A nanobody against a dTTP/UTP pyrophosphatase

The starting design is a nanobody modeled against the dTTP/UTP pyrophosphatase of Aeromonadales. Its CDR2 and neighboring framework lie across a target helix, while CDR3 runs along a target strand.

The target sequence, possibly one domain of the protein: MYDLILASSSPRRRDFLNNMGLTFIIVSPEIDENPFEGEKPYDLVVRLAHNKAFAVFTNYSKNVVLAADTIVVCDNEILGKPHDREDALNMILKLSGKTHQVYTAVCIVGPQGKEEFVTVTDVTFSHFDERLAKIYVDSGESDDKSGSYALQGIAAMLIEKVNGSVSSVVGLPACQTREALERFSIFPRTVKALK

The starting nanobody: QVQLQESGGGLVQAGGSLRLSCAASGRTSSIRDMGWFRQAPGKEREFVATVDFYDGGIVYADFVKGRFTLSRDNAKNMVYLQMNSLKPEDTAVYYCGASAWSRGPRILRITTYWGQGTQVTVSS

Folding the sequences together gives this model.
């Protein structure tokens, strides 16, 4: 049995843990991710990370289970994944010239106890018009992303500034997660850099 | 900032029942969840059950198998663990744990507070 379980199907979260040299298995949680009426961003993202972790932990209570959830918030509106490219275009235009927030919550639970935290990162988009927004949306990168963009891809040309945890915007606040995992006696190991 | 007081432990014969109680005091409005862990001599602490104060969700460890029931009294910041069909392997110190919010500039953390523990001994 593995000491660590990643309760997420996110390739980005898997990659962060692999880059720490950690050994783990993946068990995908099944939970209702719908927001409650009037639910605030902090409450939503914490609830989802918590519920994902415990949905797995109930069957793996001898293991350390790590889950996370990421949401994009602009003008107090939670931005989900676009329904189609017209919706994605509208989301990208909403973000134009604004600073929005990315919330990532982490829940780590094991026999030793529980660690939970939320990081909030400000992401500032430059001002751009519909023509540039459509160039980005037509790439297809937005199709499956909350807020209709990914930080470290084609959308990089739209992003003026990041204030906070870069890895949190990608999907896991890796530094804070490493520190929390140490309290469960889970430590990084050497990983060879790619050539 | 959160204090926890357990009660209800004791000696019981196999097949018997006990009801554990945990009262929270101090900064109770910041509590996110409360629950129970246990630790038998020479073993690691293990999760038993927790209730989320935000949505009321209750999670049990697999070994519970319906034998224990967690409940809460919102007005009193109390949780109860009704333990039925007790087995000798349930012998342990039972710790109440509560997780409560604390805030930093760019990070919101949940700190877990522990009670002193209450001994449960199940004789065969």
């Amino acid at each position: 049995m593995y000491d660590l379980i990643l309760a997420s199907s996110s390739p980005r979260r898997r990659d962060f843990l692999n880059n720490m040299g950690l050994t783990f298995i993946i068990v995908s949680p099944e939970i209702d991710e719908n927001p409650f009426e009037g639910e605030k961003p902090y409450d939503l993202v914490v609830r989802l990370a918590h519920n994902k972790a415990f949905a797995v932990f109930t069957n793996y209570s001898k293991n350390v289970v790590l889950a996370a959830d990421t949401i994009v918030v602009c003008d107090n509106e939670i931005l989900g994944k676009p329904h189609d490219r017209e919706d994605a275009l509208n989301m990208i235009l909403k973000l134009s010239g604004k600073t929005h927030q990315v919330y990532t919550a982490v829940c780590i639970v094991g026999p030793q106890g529980k660690e939970e935290f939320v990081t909030v990162t400000d992401v500032t988009f430059s001002h751009f018009d519909e023509r540039l927004a459509k160039i980005y949306v037509d790439s297809g990168e937005s199709d499956d992303k909350s807020g209709s963009y990914a930080l470290q891809g084609i959308a990089a040309m739209l992003i003026e500034k990041v204030n906070g945890s870069v890895s949190s915007v990608v999907g896991l606040p890796a530094c804070q997660t490493r520190e929390a995992l140490e309290r469960f006696s889970i430590f990084p190991r050497t990983v060879k850099a790619l050539k | 900032q959160v204090q926890l007081q357990e009660s209800g432990g004791g000696l019981v014969q196999a097949g018997g029942s006990l009801r554990l109680s945990c009262a929270a005091s101090g900064r109770t409005s910041s509590i996110r969840d409360m629950g129970w862990f246990r630790q038998a001599p020479g073993k690691e602490r293990e999760f038993v059950a927790t209730v989320d104060f935000y949505d009321g969700g209750i999670v049990y460890a697999d070994f519970v198998k319906g034998r224990f029931t967690l409940s809460r009294d919102n007005a009193k910041n109390m949780v109860y663990l009704q333990m039925n069909s007790l087995k000798p392997e349930d012998t342990a110190v039972y710790y109440c744990g509560a997780s409560a919010w604390s805030r930093g500039p760019r990070i919101l953390r949940i700190t877990t507070y522990w009670g002193q523990g209450t001994q449960v001994t199940v004789s065969s």

Residues are numbered sequentially along each chain, without an antibody numbering scheme. All structures here are models, and every effect on binding is a computed estimate that no experiment has tested.

The nanobody's Phe47, Thr50 and Val59 gather around the target's Phe54, and its Tyr54 lies among the target's Phe36, Glu39, Asp43 and Arg47. CDR3 forms backbone hydrogen bonds with the target's Glu116, Val118 and Val120, and Asp33 in CDR1 pairs with the target's Lys114. This design is our reference until a mutant improves on it. Mutations always refer to the nanobody.

We begin with Y54W, V59F and S99Y, which together are predicted to destabilize the complex severely. Tyr54 had donated a hydrogen bond to the target's Glu39, Val59 touched its Phe54, and Ser99 grazed its Lys114. All three side chains grow, so crowding is plausible, but the mutant has no reliable placement in which to check.

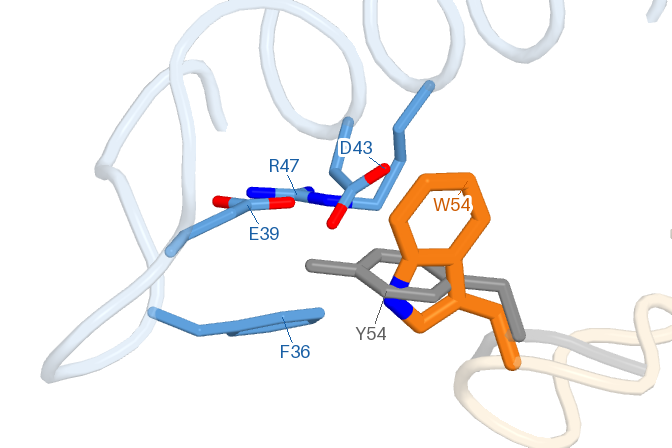
Y54W beside the target's Phe36, Glu39, Asp43 and Arg47, with the old side chain gray, the new one orange and target residues blue. In every panel, a dashed line is a polar contact in that particular model; the discussion ignores those that don't recur across predictions.

The combination R32H, V59T and I107R is expected to reduce affinity sharply. In the reference, Arg32 leans on the target's Val46, and Ile107 in CDR3 covers its Phe117 and Thr119. A charge may suit that greasy patch poorly, though without a trustworthy model we cannot separate the three mutations.

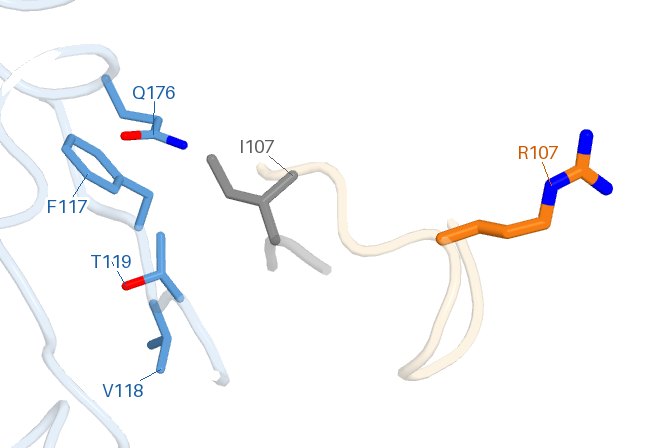
I107R, laid onto the reference pose, near the target's Phe117, Val118, Thr119 and Gln176.

Next come R32E, Y54P and T112S, predicted to be very harmful. Glutamate reverses a charge near the target's acidic Asp43 and Glu116, proline removes an aromatic ring and constrains CDR2, and serine trims a threonine that bonded to the backbone of the target's Lys114. Any could contribute, and no convincing complex emerges.

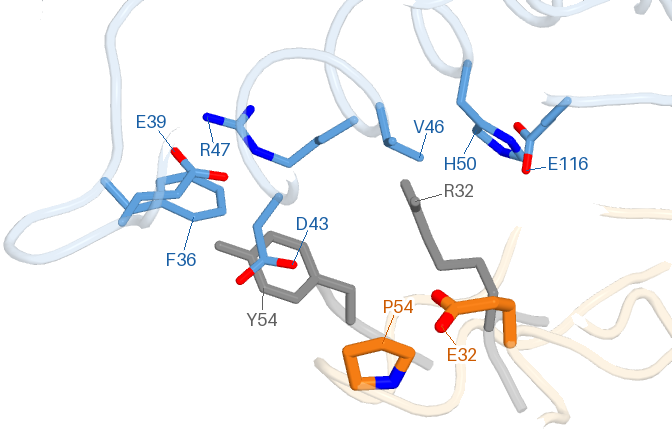
Y54P and R32E with target residues including Phe36, Glu39, Asp43, Val46 and Glu116.

With Y54F, D55E, R103P and R106E, we again expect a large loss of affinity. Phenylalanine lacks the hydroxyl for the target's Glu39, and glutamate lengthens a residue fitted against its Phe36 and Arg47. Arg103 had no lasting contact, but R106E puts an acid where arginine paired with the target's Asp122. The mutant's position is too uncertain to assign blame.

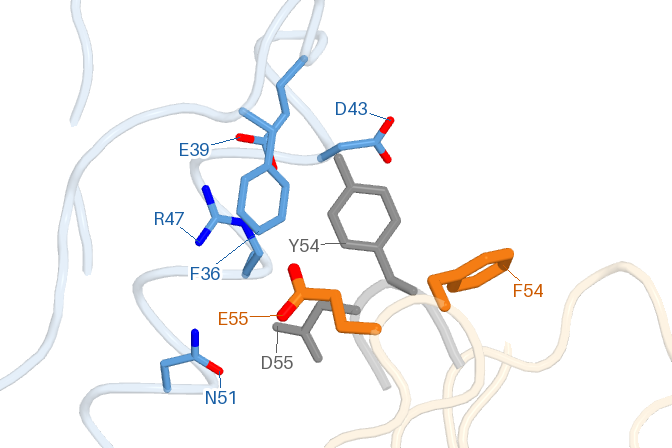
D55E and Y54F beside the target's Phe36, Glu39, Asp43, Arg47 and Asn51.

T112Y alone, in CDR3, is predicted to be harmless, with no clear benefit. The hydrogen bond to the backbone of the target's Lys114 gives way to a ring lying against Gly113 and Lys114, while the nanobody's Arg32 leaves the target's Val46. The gains and losses appear to cancel, and the reference stays.

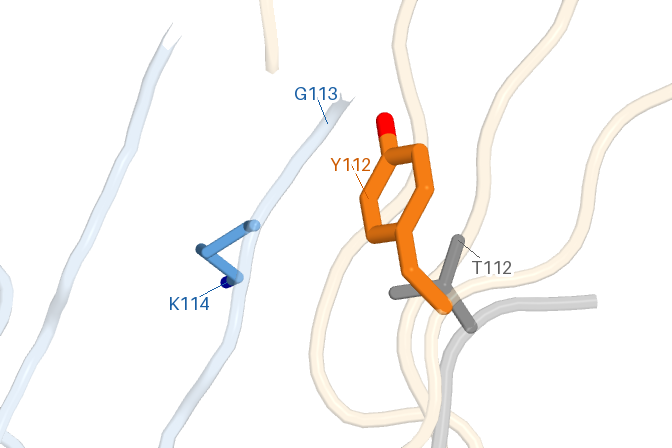
T112Y against the target's Gly113 and Lys114.

At the same position, T112I is expected to reduce affinity. The same hydrogen bond and the same Arg32 contact disappear, but isoleucine only brushes the target's Lys114. It seems to give up what threonine offered without supplying tyrosine's broad surface.

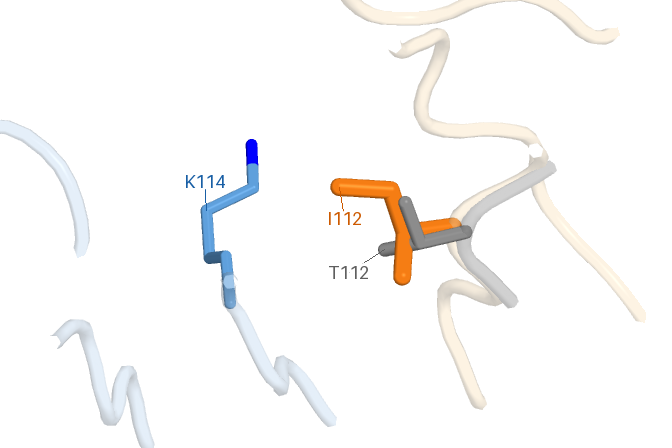
T112I next to the target's Lys114.

V59H is predicted to leave stability essentially unchanged. Histidine rests against the target's Phe54, as valine did, and the nanobody's distant Arg106 picks up a hydrogen bond to the backbone of the target's Asn163. The position evidently accepts a polar ring, but the mutation is not kept.

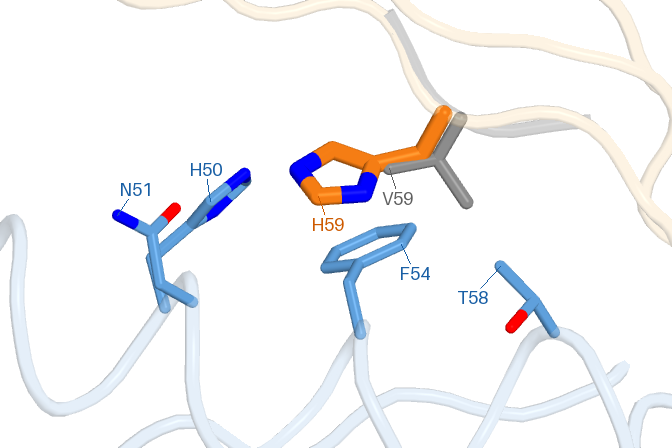
V59H among the target's His50, Asn51, Phe54 and Thr58.

R32F, in CDR1, is predicted to be strongly destabilizing. Phenylalanine might seem a natural partner for the target's Val46, which arginine touched, yet the mutant finds no dependable binding position. Perhaps a wholly nonpolar ring sits badly so close to the target's Asp43 and Glu116.

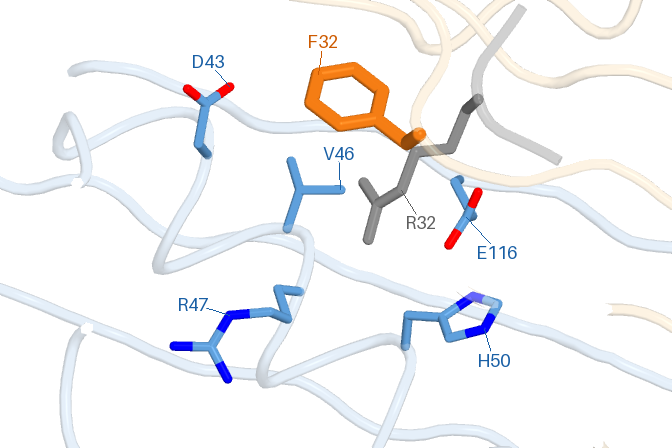
R32F near the target's Asp43, Val46, Arg47, His50 and Glu116.

For D33E, Y54Q, S99A and L108I together, the expected affinity falls steeply. Asp33 had formed the salt bridge with the target's Lys114, and Leu108 lay against its Tyr42 while bonding to the Val118 backbone. Even conservative changes could disturb that geometry, and Tyr54 loses its ring as well. With no credible pose, the cause remains open.

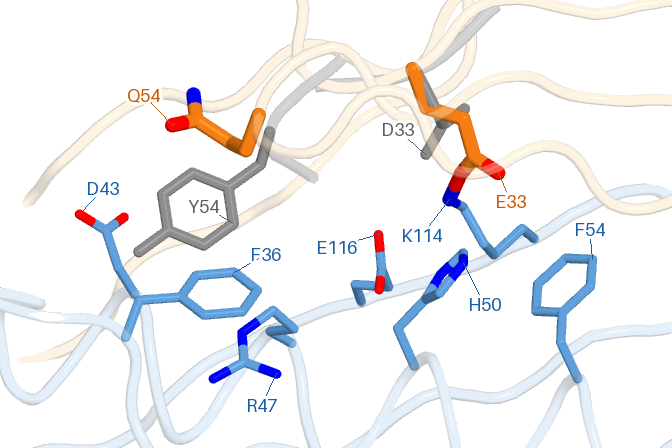
Y54Q and D33E with target residues including Phe36, Asp43, Arg47, Lys114 and Glu116.

Now consider R32Y, I107F and R109Y, a set predicted to be very harmful. Rings replace the side chains facing the target's Val46, Phe117 and Arg183. Removing Arg109 should relieve repulsion from Arg183, but the combined bulk may be too much. The complex cannot be placed with confidence, so we cannot judge any one mutation.

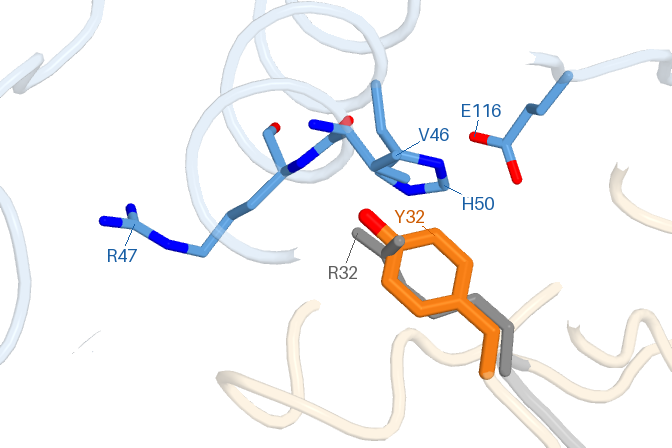
R32Y near the target's Val46, Arg47, His50 and Glu116.

D52Y by itself is expected to reduce affinity greatly. Asp52, in CDR2, only skims the target's His50 and Asn51, and the tyrosine mutant yields no reliable complex. A light contact need not mean spare room, and the ring probably crowds the helix.

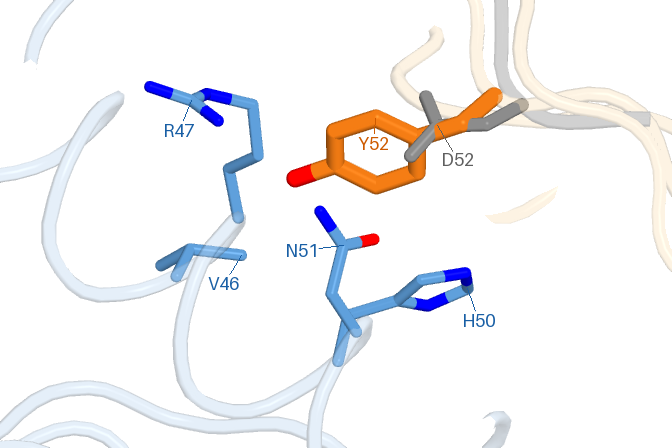
D52Y beside the target's Val46, Arg47, His50 and Asn51.

T50E is predicted to destabilize the complex. Glutamate keeps threonine's contact with the target's Phe54 and adds a hydrogen bond to its His50 and a salt bridge to its Lys114. Elsewhere, the nanobody's Leu108 gains contact with Val118, but its Tyr54 loses the bond to Glu39. That loss, or the cost of burying a charge, may outweigh the attractive new interactions.

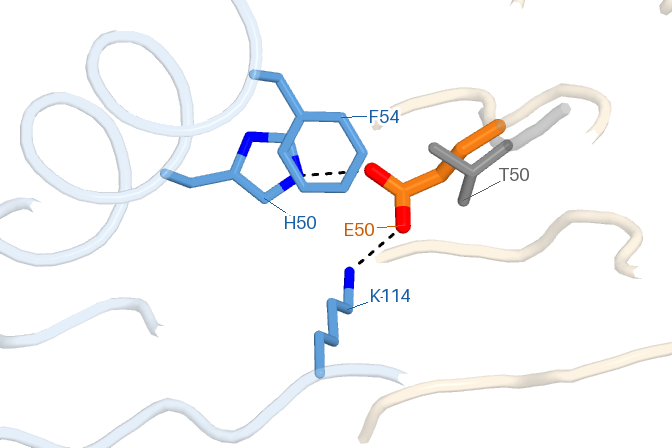
T50E with the target's His50, Phe54 and Lys114.

Combining D52N, G57I, V59H and T112Y is expected to enhance affinity, and this mutant becomes the reference. Asn52 settles against the target's His50, His59 now spans its Asn51, Phe54 and Thr58, and Tyr112 lies along its Lys114. Ile57 just reaches the target's Asn51, where glycine made no steady contact. The nanobody's Asp33 also meets His50, its Arg32 trades Val46 for a salt bridge with Asp43, and its Arg106 loses the backbone bond to Val120. V59H and T112Y were each neutral alone, so the gain may come from the other two or from the combination.

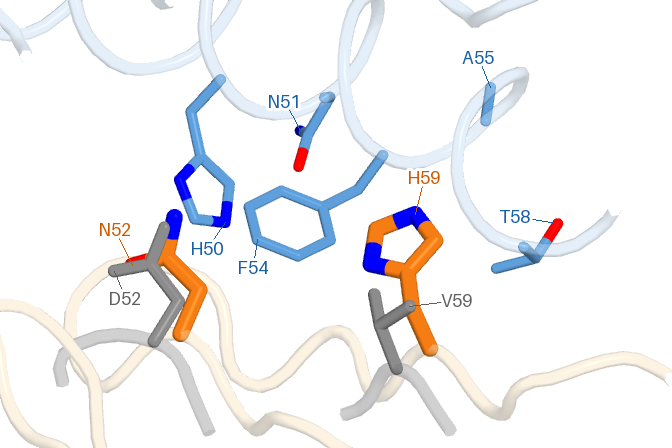
V59H and D52N along the target's His50, Asn51, Phe54, Ala55 and Thr58.

On this background, R106N is predicted to be helpful, and we carry it forward. Neither the arginine in the reference nor the new asparagine holds a steady contact with the target, so the contacts do not explain the result.

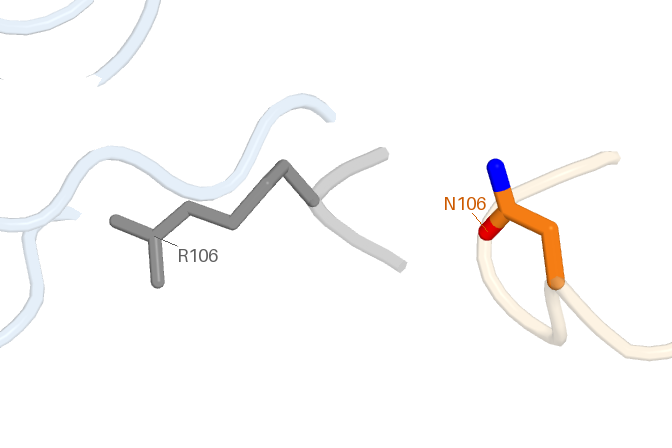
R106N, with the previous nanobody laid onto the new pose and no target residue close enough to draw.

Adding R32Y is predicted to stabilize the complex further, giving a new reference. The salt bridge with the target's Asp43 goes, but tyrosine lies against Val46 and Glu116 and hydrogen-bonds to the latter. The nanobody's Asp33 gains a hydrogen bond to the target's His50 and is no longer close to Glu116. The hydroxyl may explain the contrast with phenylalanine, but the background also differs, and R32Y was part of a very harmful set earlier.

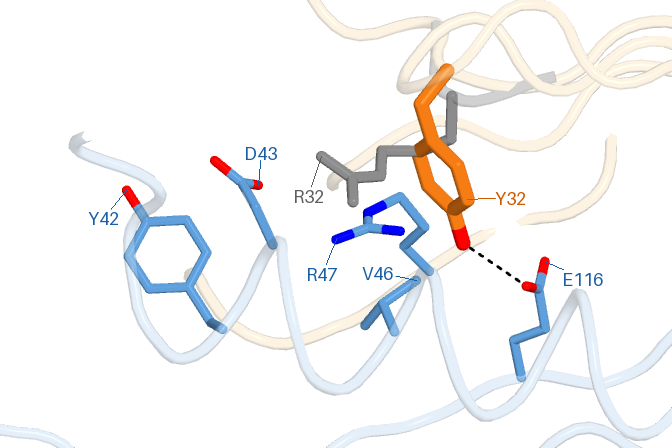
R32Y among the target's Tyr42, Asp43, Val46, Arg47 and Glu116.

Y32R, L108N and I110S together are expected to enhance affinity, and all are kept. The restored Arg32 only grazes the target's Val46 and Glu116. Asn108 replaces leucine's nonpolar contacts with a hydrogen bond to the target's Tyr42 and a backbone bond to Val118. Ser110 gives up isoleucine's contact with Val46 but bonds to the Glu116 backbone through both its own backbone and its hydroxyl. Meanwhile, the nanobody's Asp33 loses its bond to His50 and sits near Glu116 again. Better pairing along the strand may outweigh these losses, although no mutation is isolated here.

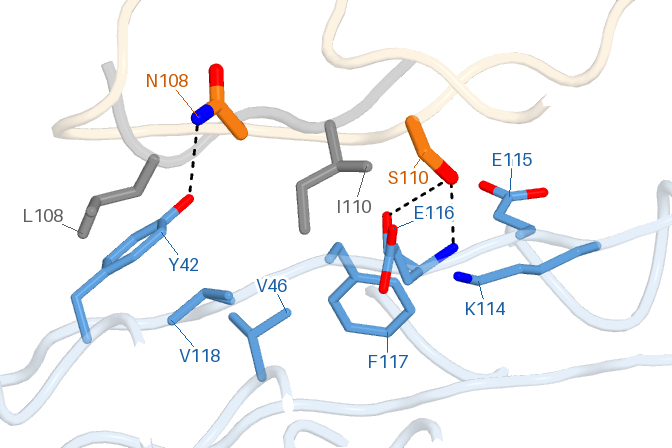
I110S and L108N beside the target's Tyr42, Val46 and the strand from Lys114 to Val118.

That mutant is the best design overall, with a confidently modeled interface and a large predicted improvement over the start. It carries D52N, G57I, V59H, R106N, L108N, I110S and T112Y.

Its sequence: QVQLQESGGGLVQAGGSLRLSCAASGRTSSIRDMGWFRQAPGKEREFVATVNFYDGIIHYADFVKGRFTLSRDNAKNMVYLQMNSLKPEDTAVYYCGASAWSRGPNINRSTYYWGQGTQVTVSS

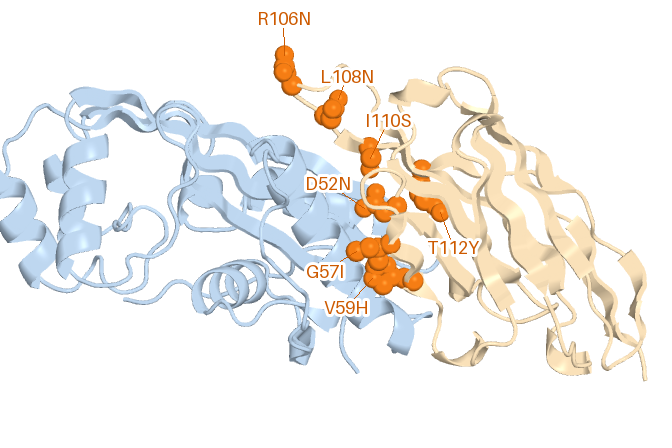
The final complex, with the target pale blue, the nanobody pale orange and side chains that differ from the start as orange spheres.

So what does this target want? On the helix, the predictions favor covering its Phe54 with uncharged side chains, here the nanobody's Phe47, Thr50 and His59, and meeting its His50 with a compact polar residue such as Asn52. They favor keeping the nanobody's Tyr54 beside Phe36, Glu39 and Arg47, although it was only ever replaced alongside other mutations. On the strand, they favor backbone pairing with the target's Glu116 and Val118, supported by small polar side chains at nanobody positions 108 and 110. The target's Lys114 is met by an acid at position 33 and by tyrosine or threonine at 112, while position 32 accepts arginine or, in the improved background, tyrosine. The choices to avoid, as modeled in the starting design, are phenylalanine at 32, glutamate at 50, tyrosine at 52 and isoleucine at 112.